# Editing an antibody Fv against a Bizionia AraC family regulator

The only cysteine in the target sequence lay on a strand within the modelled binding site, near a loop of mixed charged and hydrophobic residues. The target was an AraC family transcriptional regulator from Bizionia, possibly just one domain of it.

Target sequence: MNMLHNIAQGLEHSEQIVLKNLFNSESSNLTAVSLKREVILPKRIASTKTKILVVKGEIDFNMEGQSFRLAMFDTYNVPLEQAYCIQAYNDAVFLVLAEH

Starting antibody Fv: VH: EVQLVESGGGLVQPGGSLRLSCAASGFTYDNYITHWVRQAPGKGLEWVASILSFPGKTSYADSVKGRFTISADTSKNTAYLQMNSLRAEDTAVYYCARVPIYSSEGYSLNYLAYWGQGTLVTVSS VL: DIQMTQSPSSLSASVGDRVTITCRASQSIDSYLAWYQQKPGSAPSLLIYSASSLQSGVPSRFSGSRSGTDFTLTISSLQPEDFATYYCQQYYDSRSLTFGQGTKVEIK

Predicted starting complex, target first:
């Protein structure tokens, strides 16, 4: 809770994007991402099993030919080997759980 | 360094078509928001169209909807503006502009940090 | 569409003067406002983003501020190279960007 609160407060300090590793092991990584309204997390490819959980606000998940909105508490399994980018619809925080 | 170069401007009759290109160099990322902004002689700046190159999301000013189409070819690091059904009021210098997106920090705002030098489109008989 | 009303449309000032240009948004845009300088015959160049953040390489005599929906560009001591037209631009709505009408700064 304190770490998510601190990440959300990064949005209040006019930071465009904040990435913070919450947990990292040999097998998995958990990252919190905060984005100011309209800010884009750039194009990337998930090469291992990856799940997103929105904890504040709303984001657009963009893939080639497809775009959809994830709202607070939505989860999404990112398709492997497909390029995607994420754009905040409003000030947003989401978690990314990825296997190594 | 970073450069944007517009091309494809020229003289065209009303009702005609032109295709503008915006070639970028010096960028290390393949996902950008590209904007077209125009300026009629002696007038102010008017936003025309935008594309986020991935996934290809587009937006248009009301004055050009249905007549202009913006597109991008990420393999050539180039954006295009197809202008159809041109009118005298489309006469302007057309600038392309880009928003920085940095993969390591994941950042994009729609303020226009990089501008080309412009290409003149003249629509007259 | 979010309308940006810029004033004055033009002004004349002497080197060394403090110059203030204002821009009013028709609705709240948070701090999603940029200022551009355009010299005759050239493309615009970015001065200020996020209402008050100075772009790299821009002289410190330029500053921006926000009060509600009112935004101000200030040149603390006007220089001969500051003779230009200045535009504000909102980017709160990424699907419909809009510019102010411009302010031409002339040196007496």
């Amino acid at each position: 809770m304190n770490m998510l609160h601190n990440i959300a407060q990064g949005l209040e300090h006019s930071e465009q994007i904040v990435l913070k590793n919450l947990f990292n092991s040999e097998s998995s990584n958990l990252t919190a991402v905060s984005l100011k309204r309209e800010v884009i997390l750039p194009k990337r490819i998930a090469s291992t099993k990856t799940k997103i959980l929105v904890v504040k606000g709303e984001i657009d998940f963009n893939m080639e030919g497809q775009s959809f909105r994830l709202a607070m508490f939505d989860t999404y399994n990112v398709p492997l080997e497909q390029a995607y980018c994420i754009q905040a619809y409003n000030d947003a925080v989401f978690l990314v759980l990825a296997e190594h | 360094e970073v450069q944007l170069v517009e091309s494809g401007g020229g003289l065209v009759q009303p009702g005609g078509s032109l295709r503008l290109s915006c070639a970028a160099s010096g960028f290390t990322y393949d996902n950008y928001i590209t904007h077209w902004v125009r300026q009629a002689p002696g007038k102010g700046l008017e936003w025309v169209a935008s594309i986020l190159s991935f996934p290809g999301k587009t937006s248009y000013a009301d004055s050009v909807k249905g007549r202009f189409t913006i597109s991008a070819d990420t393999s050539k690091n180039t954006a295009y503006l197809q202008m159809n059904s041109l009118r005298a009021e489309d006469t302007a210098v057309y600038y392309c502009a880009r928003v920085p997106i940095y993969s390591s920090e994941g950042y994009s705002l729609n303020y226009l940090a990089y501008w080309g030098q412009g290409t003149l489109v003249t629509v007259s008989s | 569409d979010i309308q940006m009303t810029q004033s004055p449309s033009s002004l004349s000032a002497s080197v060394g003067d403090r110059v203030t240009i204002t821009c009013r948004a028709s609705q709240s845009i948070d701090s999603y406002l940029a200022w551009y300088q355009q010299k005759p015959g050239s493309a615009p160049s970015l001065l200020i983003y996020s209402a008050s953040s100075l772009q790299s390489g821009v002289p410190s005599r330029f500053s921006g501020s926000r009060s509600g929906t009112d935004f101000t560009l200030t040149i603390s001591s006007l220089q001969p190279e500051d003779f230009a037209t200045y535009y504000c631009q909102q980017y709160y709505d990424s699907r419909s960007l809009t510019f102010g009408q411009g302010t031409k700064v002339e040196i007496k």

All structures and binding effects described here were computed, not measured. Residues were numbered sequentially along each chain.

## Step 1: Heavy-chain E105D and Y107D

These CDR-H3 edits ranked lower than the starting sequence. Heavy-chain Y107 had shared a backbone hydrogen bond with target I40, while E105 only grazed target I17 and L19. The variant could not be placed reliably, leaving the cause unclear.

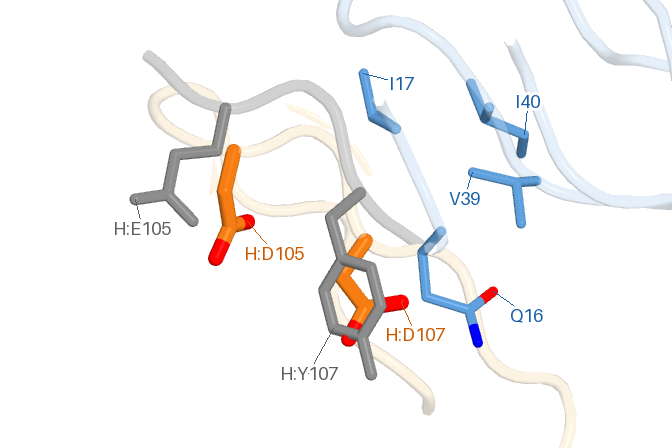
Heavy-chain Y107D and E105D near target Q16, I17, V39 and I40, with old side chains gray, new ones orange and target residues blue. The close-ups each come from a single predicted structure, whose polar contacts are dashed; the description keeps to bonds found in a majority of the models.

## Step 2: Heavy-chain S104R, G106S and L109Y

The ranking stayed about level, and these edits were not kept. Heavy-chain Y109 rested against target V39 and I40, where leucine had merely brushed Q16 and V39. The new arginine and serine made only glancing contact.

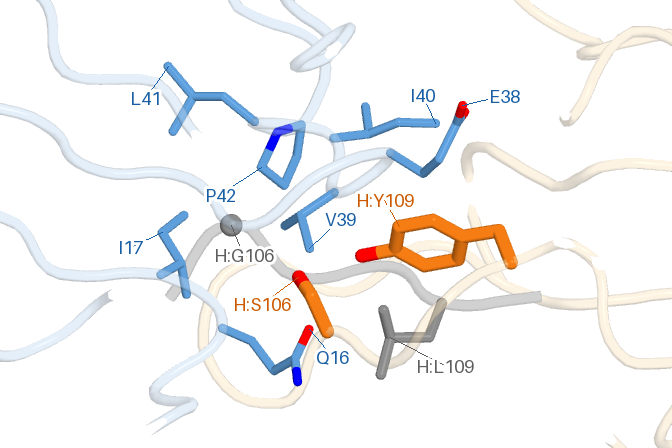
Heavy-chain L109Y and G106S beside target Q16, I17 and E38 to P42.

## Step 3: Heavy-chain D30F

Phenylalanine at this CDR-H1 position underperformed in silico. The aspartate had formed a salt bridge with target K43, which a phenyl ring cannot do. That loss may explain the result, although the new binding geometry was uncertain.

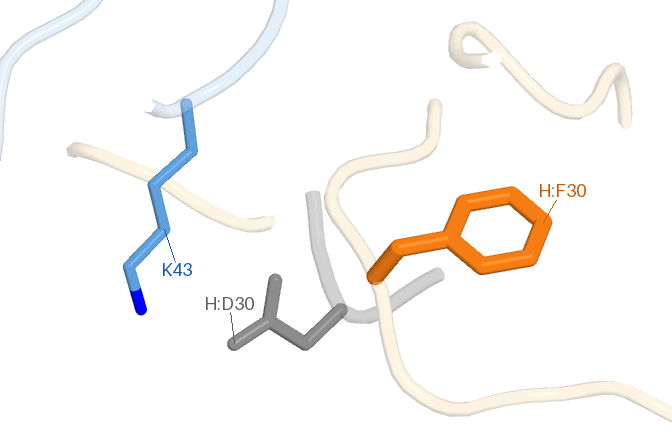
Heavy-chain D30F beside target K43.

## Step 4: Heavy-chain L109Y

Alone, L109Y ranked about the same as the parent sequence and was set aside. The larger ring again leaned on target V39, apparently without net benefit.

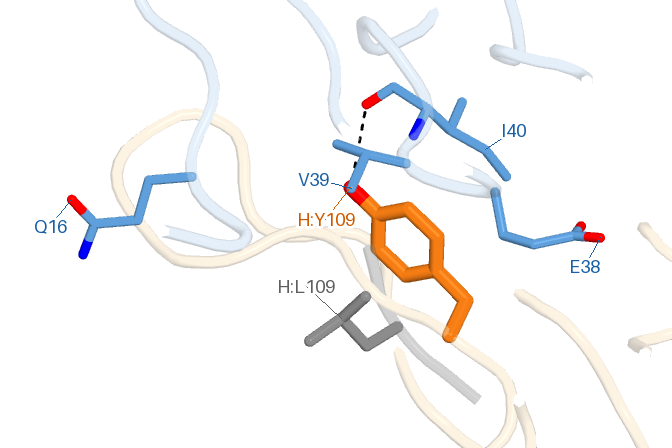
Heavy-chain L109Y with target Q16, E38, V39 and I40.

## Step 5: Heavy-chain P55L, I101A and G106D

This combination was expected to reduce affinity sharply. Heavy-chain P55 in CDR-H2 had nestled against target N62, M63 and E64, whereas the other two positions made little or no contact. Leucine may have been too bulky there, but no dependable model of the complex emerged.

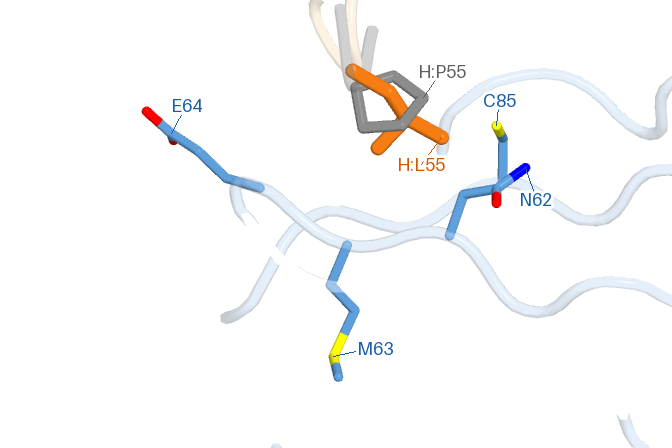
Heavy-chain P55L overlaid on the parent's pose, with target N62, M63, E64 and C85.

## Step 6: Heavy-chain N31T

N31T ranked higher and gave the new parent sequence. Asparagine had only skimmed target C85; threonine packed against target P42 and hydrogen-bonded to the K43 backbone, roles that plausibly suited its methyl and hydroxyl groups.

Elsewhere, heavy-chain E105 settled against target I17, and heavy-chain S108 gained a backbone hydrogen bond with target I40. Heavy-chain F54 lost its packing against target M63 and E64.

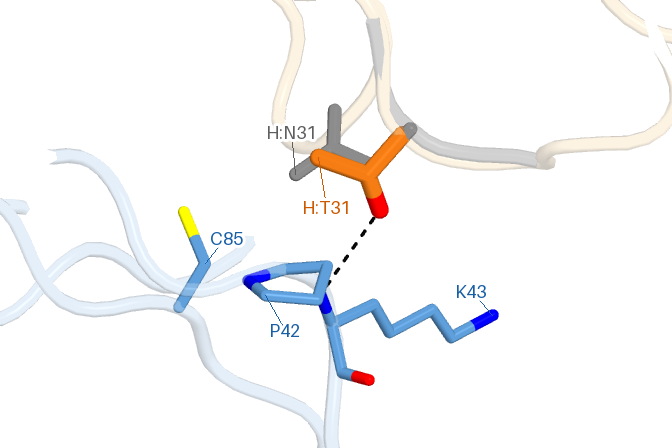
Heavy-chain N31T with target P42, K43 and C85.

## Step 7: Heavy-chain G106D and light-chain S96P

The pair ranked lower than the parent sequence. Heavy-chain D106 stayed at the fringe of target I40 to P42, and light-chain position 96 made no lasting contact either way. Heavy-chain E105 lost its packing against target I17, while heavy-chain D30 regained its salt bridge with target K43. These mixed changes offered no clear explanation.

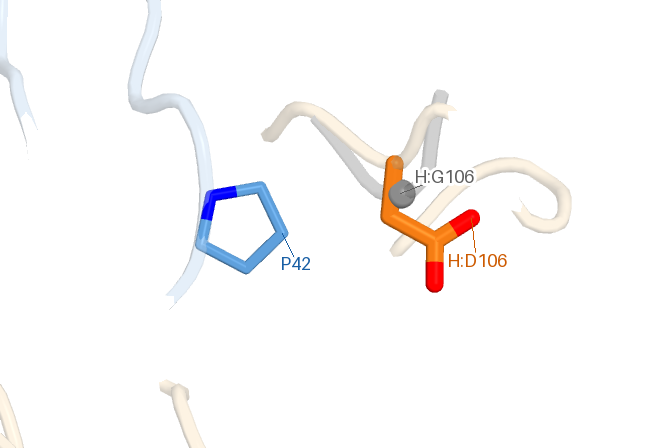
Heavy-chain G106D near target P42.

## Step 8: Heavy-chain K57N and light-chain Y92Q

Together, these edits underperformed severely in silico. Heavy-chain K57 had formed a salt bridge with target D60, and light-chain Y92 had lain against target R37, also hydrogen-bonding to it through the backbone. Losing either the charge or the ring could have mattered; the variant had no trustworthy placement.

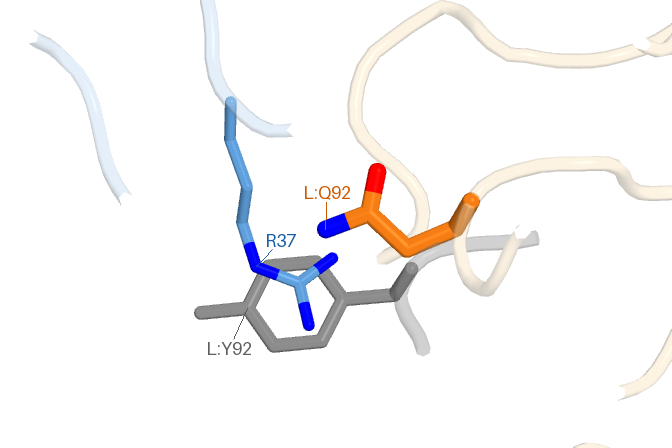
Light-chain Y92Q beside target R37.

## Step 9: Heavy-chain F54M, P55L and K57G

This CDR-H2 variant ranked far lower. It gave up the ring that lay against target K43, A83, Y84 and C85, the proline beside target N62 to E64, and the charge paired with target D60. Its binding mode was unresolved, and the effects could not be separated.

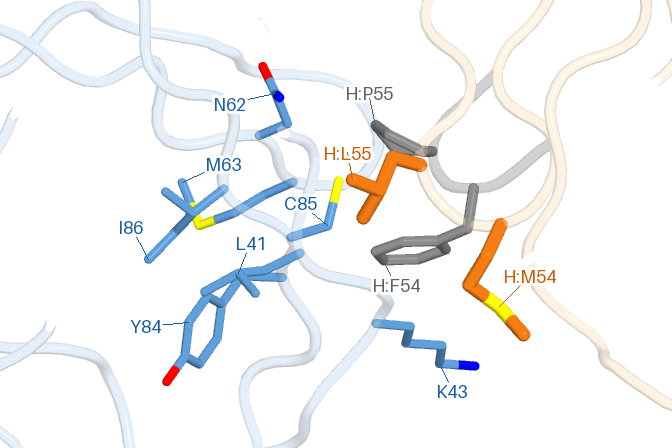
Heavy-chain F54M and P55L overlaid on the parent's pose, near target K43, N62, M63, Y84 and C85.

## Step 10: Heavy-chain I33V, P55A and S104D

These edits were expected to enhance affinity, and all were carried forward. Heavy-chain A55 kept contact with target N62 and added a backbone hydrogen bond with G65, perhaps because alanine is smaller and less constrained than proline. Heavy-chain V33 drew back from target I40, and position 104 remained out of steady contact.

Heavy-chain D30 and T31 gained, respectively, a salt bridge and packing with target K43, while heavy-chain L52 met target N62. No single edit could be credited.

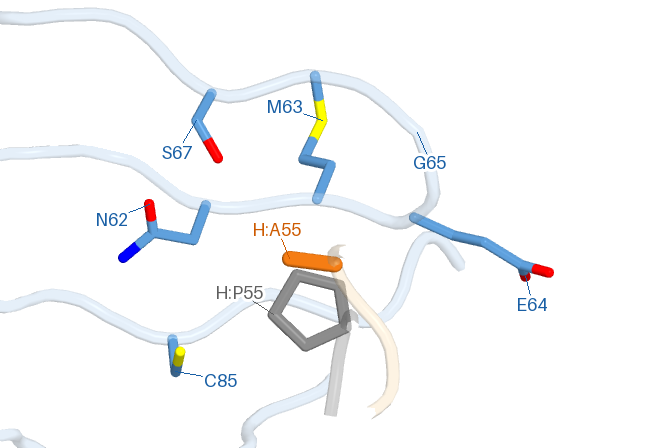
Heavy-chain P55A with target N62 to G65, S67 and C85.

## Step 11: Light-chain S94D

This single CDR-L3 edit ranked far lower. Serine had hydrogen-bonded to target E38 through both backbone and side chain. Aspartate lost those bonds and set a negative charge against the glutamate. That probably outweighed a new hydrogen bond to target Q87 and the end of light-chain D93's own close approach to target E38.

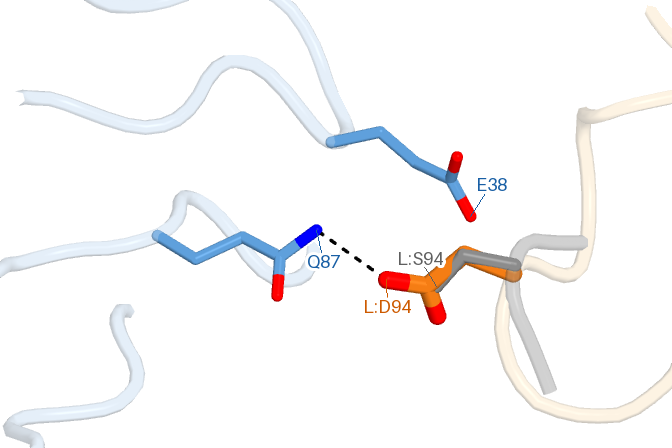
Light-chain S94D with target E38 and Q87.

## Step 12: Heavy-chain A55L and light-chain D93P

A large reduction in affinity was expected from this pair. Heavy-chain A55 had fitted against target N62 and G65, where leucine may have lacked room. Proline removed a negative charge near target E38 but may have distorted CDR-L3. Without a credible modelled complex, both explanations remained tentative.

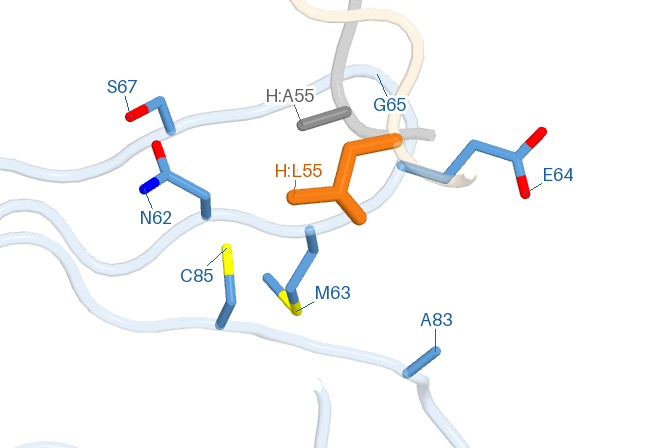
Heavy-chain A55L among target N62 to G65, S67, A83 and C85.

## Step 13: Heavy-chain F54T and Y107W, light-chain Y92G

The variant greatly underperformed in silico. Three aromatic contacts were edited at once: heavy-chain F54 on the patch around target C85, heavy-chain Y107 on target Q16, I17 and V39, and light-chain Y92 on target R37. Lost ring packing was a plausible cause, though the new contacts could not be established.

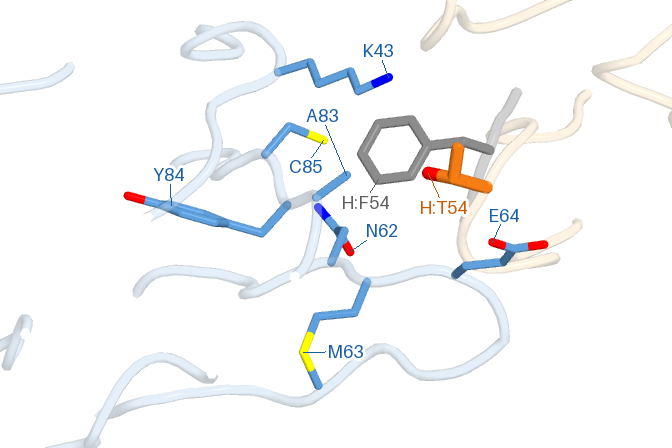
Heavy-chain F54T overlaid on the parent's pose, with target K43, N62 to E64 and A83 to C85.

## Step 14: Heavy-chain I101N and G106D

This pair outperformed the parent sequence in silico and was kept. Heavy-chain N101 made no stable contact and D106 only brushed target L41 and P42, so the effect was probably indirect.

Heavy-chain F54 took over backbone hydrogen bonding with target G65, heavy-chain A55 switched to target Q66, and heavy-chain K57 packed against target S67. Heavy-chain T31 lost its packing with target P42, and light-chain R95 lost a salt bridge with target D60. G106D had appeared in two lower-ranked variants, suggesting that the accompanying residues mattered.

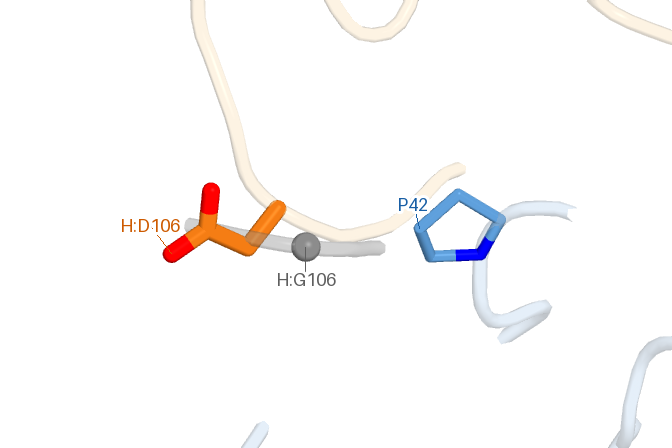
Heavy-chain G106D beside target P42.

## Step 15: Heavy-chain Y32R and light-chain Y92N

These replacements ranked far lower. Heavy-chain Y32 had covered target P42 and K43 and hydrogen-bonded to the K43 backbone; arginine, possibly repelled by that lysine, held no steady contact. Light-chain N92 hydrogen-bonded to target R37 but lacked the ring's packing. Heavy-chain F54, K57 and Y102 also lost contacts with target K43, Q87 and L41, respectively.

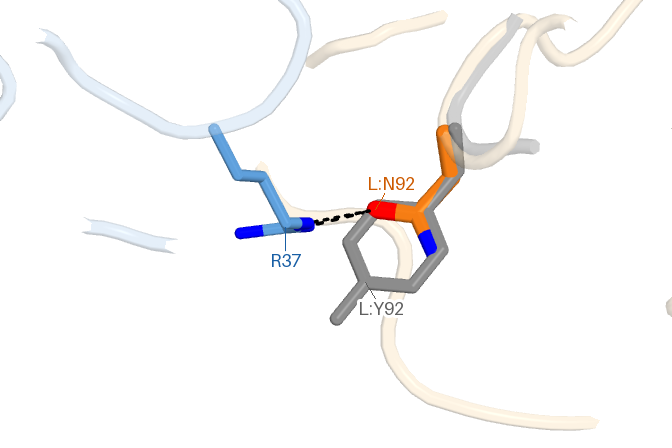
Light-chain Y92N beside target R37.

## Step 16: Heavy-chain F54L, Y107H and S108T

This set was expected to reduce affinity. Heavy-chain L54 still reached target M63, Y84 and C85 and added A83, but lost K43, N62 and the backbone bond with G65. Neighbouring heavy-chain A55 and K57 lost contacts with target Q66, S67 and Q87. Heavy-chain H107 and T108 preserved the earlier contacts, pointing tentatively to F54L as the cause.

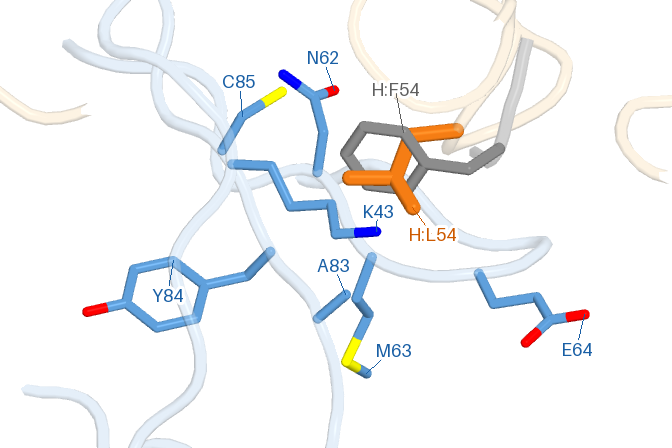
Heavy-chain F54L with target K43, N62 to E64 and A83 to C85.

## The resulting design

The best design came from step 14 and carried heavy-chain N31T, I33V, P55A, I101N, S104D and G106D. It ranked far higher than the start, with moderate confidence in its predicted interface.

Final sequence: VH: EVQLVESGGGLVQPGGSLRLSCAASGFTYDTYVTHWVRQAPGKGLEWVASILSFAGKTSYADSVKGRFTISADTSKNTAYLQMNSLRAEDTAVYYCARVPNYSDEDYSLNYLAYWGQGTLVTVSS VL: DIQMTQSPSSLSASVGDRVTITCRASQSIDSYLAWYQQKPGSAPSLLIYSASSLQSGVPSRFSGSRSGTDFTLTISSLQPEDFATYYCQQYYDSRSLTFGQGTKVEIK

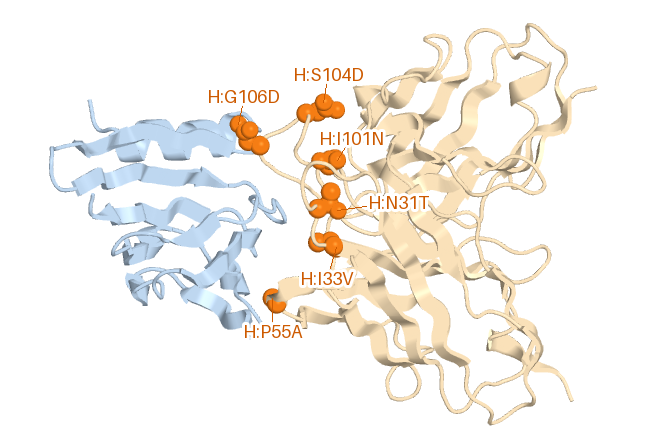
The final complex, with the target pale blue, the binder pale orange and side chains that differ from the start as orange spheres.

## What this target wanted from a binder

The predictions favored aromatic rings at the main contacts: heavy-chain F54 against target K43, M63, Y84 and C85, heavy-chain Y32 on target P42 and K43, and light-chain Y32 and Y92 on target R37. Heavy-chain Y102 and Y107 to L109 lined the target loop from E38 to P42.

They also favored threonine at heavy-chain 31, a small residue at heavy-chain 55, lysine at heavy-chain 57 opposite target D60, and a neutral hydrogen-bonding side chain at light-chain 94 beside target E38.

Single edits argued against aspartate at light-chain 94 and phenylalanine at heavy-chain 30. Combined edits argued, less directly, against leucine at heavy-chain 55 and against replacing heavy-chain Y32, F54 or K57, or light-chain Y92.